A nanobody against a DJ-1/PfpI family protein

The surface we are looking at belongs to a DJ-1/PfpI family protein from Lactobacillales. Our binder, a nanobody of 125 residues, covers a stretch of loop and the helices beside it, where greasy side chains lie among polar and charged ones. Every structure and binding effect here is a computed prediction, not an experimental finding.

The target sequence: MKTAVFLLLNEYADWEGAYLSSQLNQLTDWTVKTASIQKTIHSIGGFQTKVDYSINEIPLETELLVLIGGNSWHINSLEITNLIKNRLVAGKTVAAICGRVMSNIQTCLDSWKNKL

The starting nanobody: QVQLQESGGGTVQPGGSLKLSCSAAPERNIIILKMGWFRQAPGQEREFVAGIDLVDGSTYYADSVKGRFTISRDNAMNAVYLQMNSVKAEDTAVYYCAAGLMVDDVGEEEEYDYWGQGTQVTVSS

Numbering runs sequentially along each chain, without an antibody scheme. At the start, binder Ile31 and Leu33 in CDR1 lie against target Ile55 and Glu79, and binder Val55 in CDR2 touches target Ile37. CDR3 follows the target loop from Ile37 to Lys39. Each mutant is made from, and compared with, the current lead, our best design so far.

Mutant 1. If Ile31Tyr + Leu33Val + Val55Ile is applied to the binder, predicted binding stays about flat. Tyr31 gives up target Glu79 but reaches Asn82 and hydrogen-bonds to Asn86. The shorter Val33 loses target Ile55 and Glu79, while the binder's new Ile55 picks up Glu79. Gains and losses may cancel, and we keep the starting design.

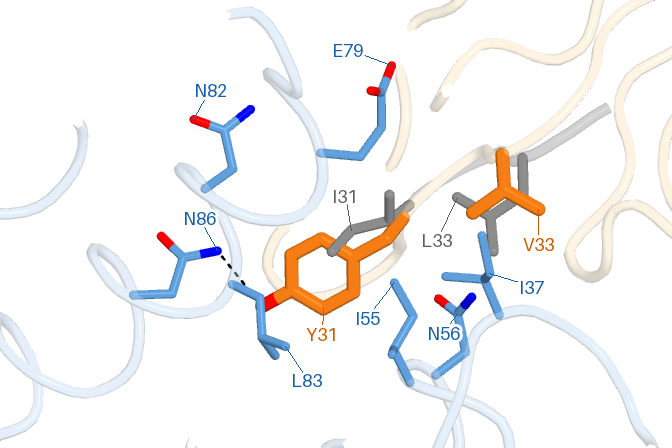
Ile31Tyr + Leu33Val near target Ile37, Ile55, Glu79 and Asn86, with old side chains gray, new ones orange and target residues blue. These views use one predicted model apiece and draw its polar contacts as dashes; only those that persist from model to model count as bonds in the text.

Mutant 2. The binder is altered by Val55Phe, and its predicted grip tightens. Valine reached only target Ile37, whereas the ring also meets His74 and Ile80, probably burying more greasy surface. Elsewhere, binder Asn29 settles against target Asn86, and binder Ile31 against Asn82. This becomes the current lead.

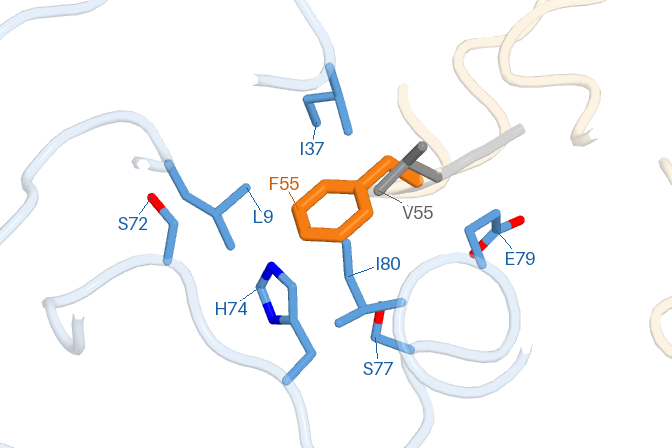
Val55Phe with target Ile37, His74 and Ile80.

Mutant 3. Judged against the current lead, Ile30Pro + Ile31Val + Leu101Met confers greatly diminished predicted binding. The mutant cannot be placed reliably, so we have only the old contacts. Binder Ile31 lay against target Ile55, Glu79, Asn82 and Leu83, and Leu101 against Asn56. Valine may be too short, or proline may distort CDR1, but we cannot separate the effects.

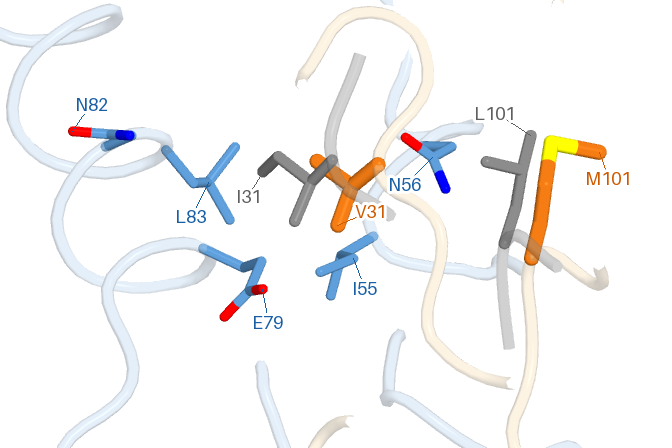
Ile31Val + Leu101Met with target Ile55, Asn56, Glu79 and Leu83.

Mutant 4. Here, Leu54Asn + Phe55Met + Asp104Tyr renders the binder far less sticky in the model, and its position is uncertain. Binder Leu54 only grazed target Glu79, but the Phe55 ring is gone too. So is Asp104 of CDR3, which hydrogen-bonded to the backbone of target Lys39. Either loss could matter.

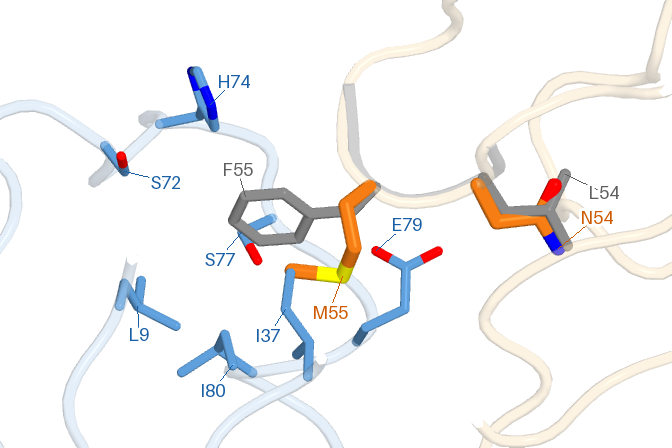
Leu54Asn + Phe55Met, laid onto the earlier design's pose, with target Ile37, His74, Glu79 and Ile80.

Mutant 5. Ile31Val + Leu54Lys + Asp104Gly in the binder: likely a much poorer binder than the current lead. Again we get no dependable placement. Valine trims the side chain facing the target's helices, and glycine removes the one lying along target Gln38 and Lys39. The share owed to Lys54 is unknown.

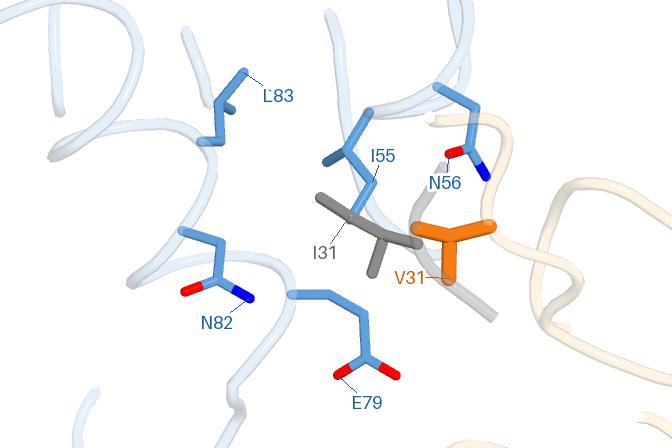
Ile31Val with target Ile55, Glu79, Asn82 and Leu83.

Mutant 6. For Leu54Phe + Phe55Val + Gly57Asp, the prediction is unfavorable. Binder Phe54 rests against target Glu79, but Val55 retreats to Ile37 alone, and Asp57 finds no lasting partner. Binder Ile31 also loses target Asn82. Undoing the substitution from mutant 2 is the likeliest cost.

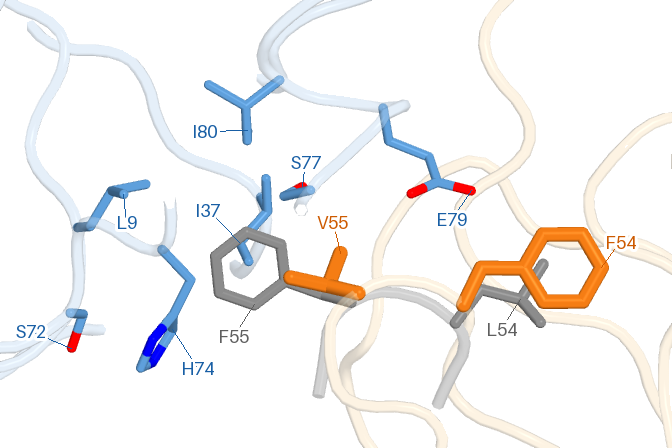
Leu54Phe + Phe55Val with target Ile37, His74, Glu79 and Ile80.

Mutant 7. If we apply Leu33Lys + Leu54Asn + Leu101Asn, predicted binding goes down sharply, and no convincing complex emerges. Three leucines turn polar at once. Binder Leu33 sat against target Ile37, Ile55 and Glu79. Lysine could in principle pair with the glutamate, but a charge beside the two isoleucines is probably costly.

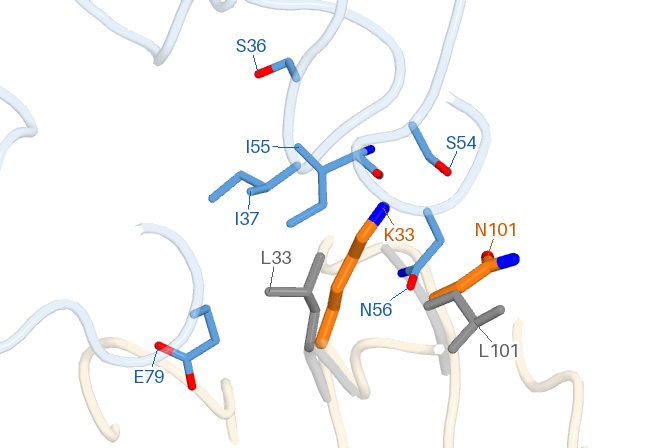
Leu33Lys + Leu101Asn, laid onto the earlier design's pose, with target Ile37, Ile55, Asn56 and Glu79.

Mutant 8. The binder is altered by Phe55Val + Gly100Ala + Met102Leu. Its predicted grip loosens greatly, leaving its placement in doubt. Binder Gly100 had no steady contact, but Met102 stretched along target Ile37, Gln38, Lys39 and Ser54. Branched leucine may follow that surface less well, though the missing ring at 55 confounds the comparison.

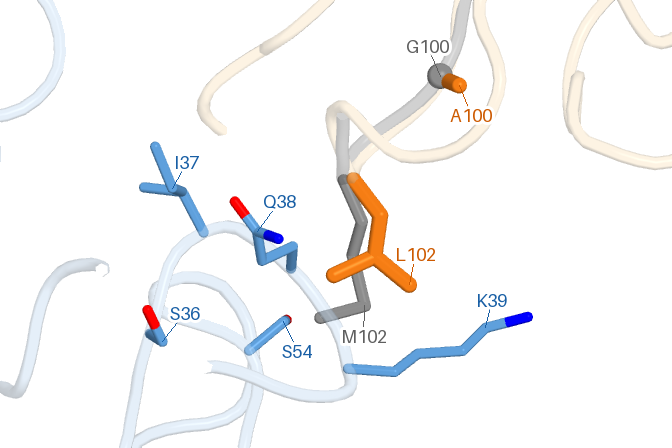
Gly100Ala + Met102Leu with target Ile37, Gln38, Lys39 and Ser54.

Mutant 9. Judged against the current lead, Ile30Tyr confers diminished predicted binding. Both side chains merely brush target Asn56, so the extra bulk buys nothing. Next door, binder Ile31 loses target Asn82, which may reflect a small shift in CDR1.

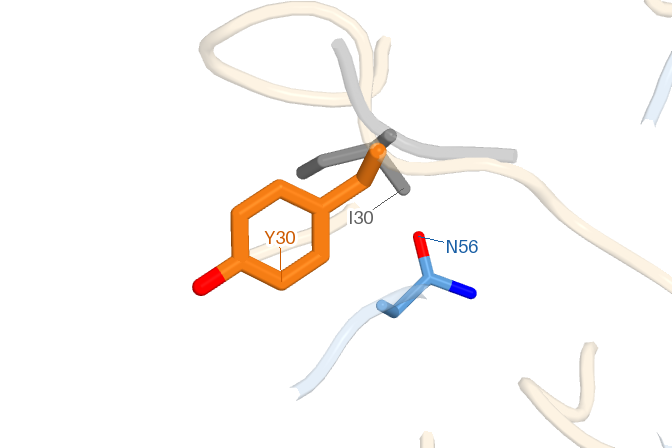
Ile30Tyr with target Asn56.

Mutant 10. Now Ile30Tyr + Asp53Asn + Leu54Phe renders the binder stickier in the model. Tyr30 still only brushes target Asn56, and position 53 has no steady contact before or after. Binder Phe54 leans on target Glu79, while Phe55 trades target His74 for Ile75 and Ser77. The backbone of binder Leu101 gains a hydrogen bond to Asn56. Since Tyr30 hurt on its own, the CDR2 pair probably supplies the gain. All three carry forward in the current lead.

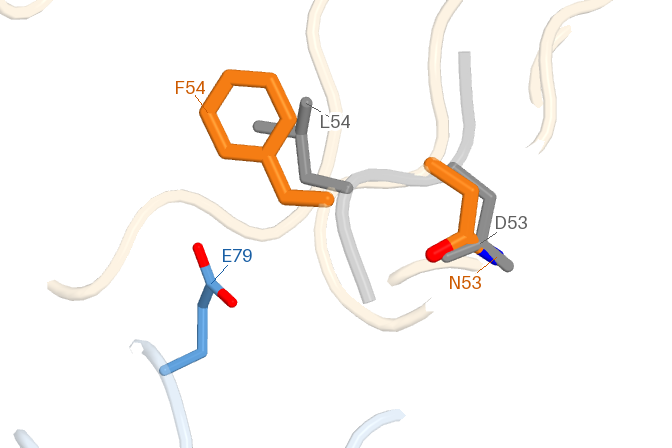
Asp53Asn + Leu54Phe with target Glu79.

Mutant 11. Leu33Ile + Phe54Met + Leu101Phe in the binder: likely far poorer than the current lead. Ile33 keeps leucine's partners, but Met54 hardly reaches target Glu79, and Phe101 loses the backbone hydrogen bond to Asn56. Binder Val103 no longer nestles against target Ile37, and framework Arg73 loses a salt bridge to Glu79. New hydrogen bonds from binder Asn29 to Asn86 and binder Asn75 to Glu79 apparently fail to compensate.

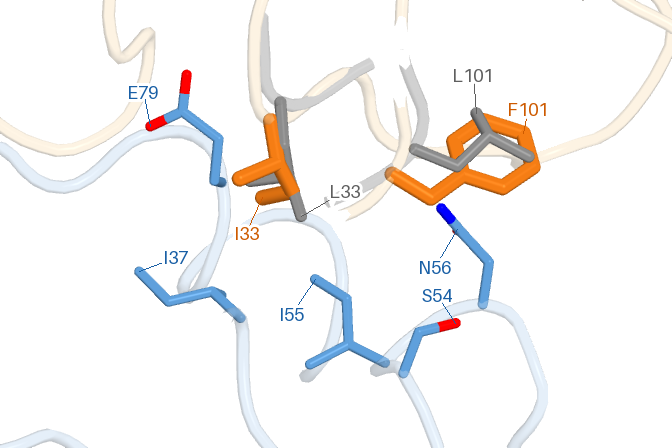
Leu33Ile + Leu101Phe with target Ile37, Ile55, Asn56 and Glu79.

Mutant 12. For Arg28Gly + Tyr30Ile + Glu108Lys, the prediction is favorable. Binder positions 28 and 108 make no steady contact either way, Ile30 only skims target Asn56, and Leu101 actually loses its hydrogen bond there. The contacts do not explain the gain, although restoring isoleucine agrees with mutant 9. This becomes the current lead.

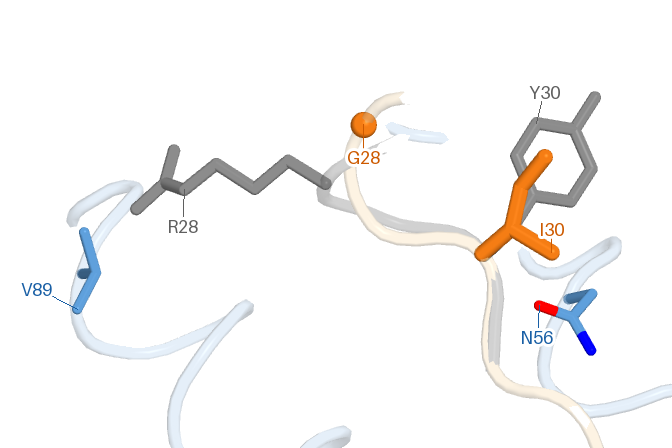
Arg28Gly + Tyr30Ile with target Asn56 and Val89.

Mutant 13. If Ile31Arg + Leu33Val + Leu101Tyr is applied, predicted binding falls steeply, with no trustworthy pose. Arginine brings a charge where isoleucine met target Ile55 and Leu83, and tyrosine adds bulk beside Asn56. Val33 also appeared in the neutral mutant 1, so suspicion falls more on its companions.

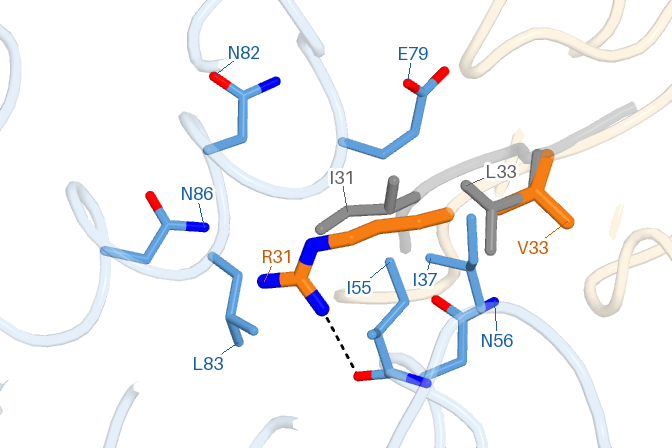
Ile31Arg + Leu33Val with target Ile37, Ile55, Glu79 and Leu83.

Mutant 14. The binder is altered by Ile30Leu + Phe54Leu + Phe55Val, and its predicted grip loosens greatly. In the current lead, Phe55 sits among target Leu9, Ile37, Ser72, Ile75, Ser77 and Ile80. Valine keeps only Ile37, and leaving that pocket unfilled is the probable cost. Position 54 just grazes target Glu79 before and after. Closer contact with target Asn56, through Leu30 and a regained Leu101 hydrogen bond, is no rescue.

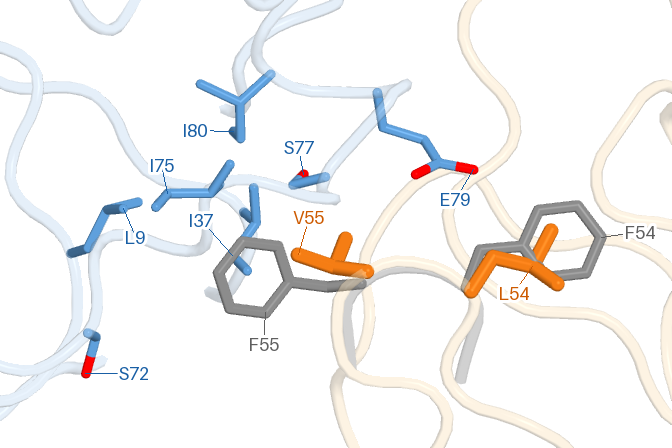
Phe54Leu + Phe55Val with target Leu9, Ile37, Ile75, Glu79 and Ile80.

Mutant 15. Judged against the current lead, Ile31His confers diminished predicted binding. Histidine keeps target Ile55, Asn82, Leu83 and the backbone hydrogen bond to Asn56, and trades contact with Glu79 for Asn56. Binder Asn29 adds a hydrogen bond to target Asn86. The polar ring probably suits this partly greasy patch less well than isoleucine does.

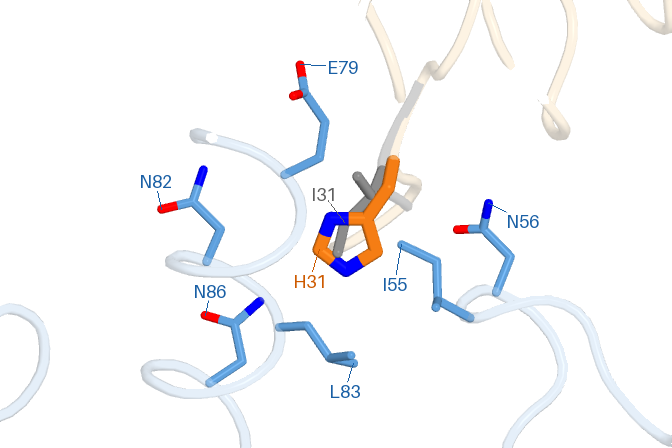
Ile31His with target Ile55, Asn56, Glu79, Asn82 and Leu83.

Mutant 16. This time, Ile30Val + Leu33Tyr + Glu111Val renders the binder far less sticky in the model, and it cannot be docked with confidence. Position 30 had little contact to lose. Tyrosine may crowd the space between target Ile37 and Ile55, and Val111 cannot form glutamate's salt bridge to target Lys39. Neither effect is isolated.

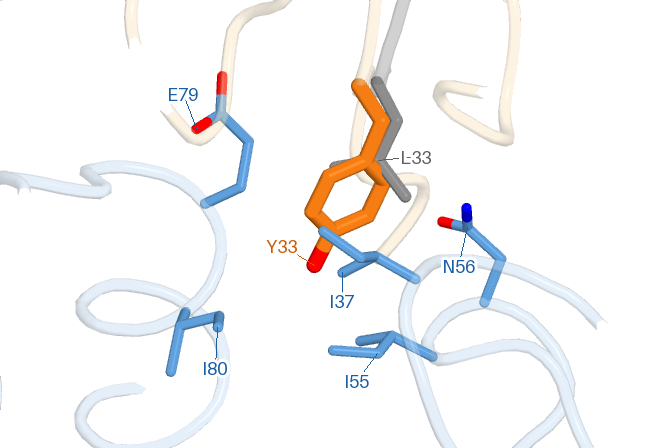
Leu33Tyr with target Ile37, Ile55 and Glu79.

Mutant 17. Leu101Thr in the binder: likely on par with the current lead. Threonine lies against target Asn56 just as leucine did, suggesting that this polar neighbor does not need a large greasy partner. We keep leucine.

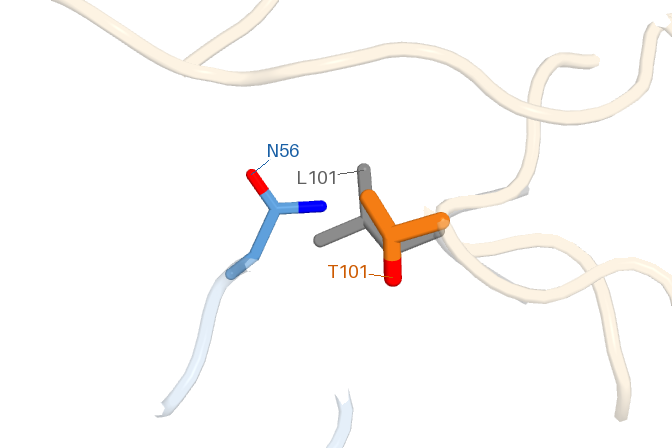
Leu101Thr with target Asn56.

The best design overall is mutant 12, which carries Arg28Gly + Asp53Asn + Leu54Phe + Val55Phe + Glu108Lys relative to the start. It is predicted to bind far better than the starting nanobody, with a confidently modelled interface.

Its sequence: QVQLQESGGGTVQPGGSLKLSCSAAPEGNIIILKMGWFRQAPGQEREFVAGINFFDGSTYYADSVKGRFTISRDNAMNAVYLQMNSVKAEDTAVYYCAAGLMVDDVGKEEEYDYWGQGTQVTVSS

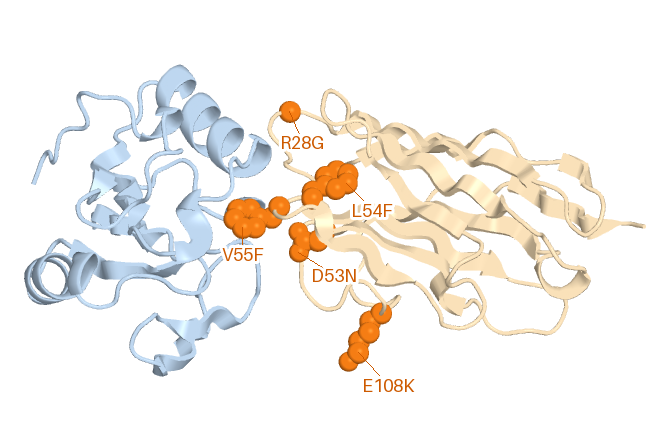
The whole final complex, with the target pale blue, the binder pale orange and side chains that differ from the start as orange spheres.

So what does this target want? Most clearly, the predictions favor a large aromatic side chain, phenylalanine, at binder position 55, filling the pocket around target Leu9, Ile37, Ile75 and Ile80. They favor greasy side chains against the helices: isoleucine at 31 and, less certainly, leucine at 33. Asn53 and Phe54 look useful as a pair, while threonine does about as well as leucine at 101.

Along the target's Ile37 to Lys39 loop, the favored design keeps binder Met102, the backbone hydrogen bond from Val103 to Ile37, and acidic Asp104 and Glu111 at Lys39. Framework Arg73 pairs with target Glu79. None of these was tested alone.

The predictions argue against shrinking position 55, placing histidine at 31 or adding tyrosine alone at 30. With less certainty, they also disfavor charges at 31 or 33 and removing the acids that face target Lys39.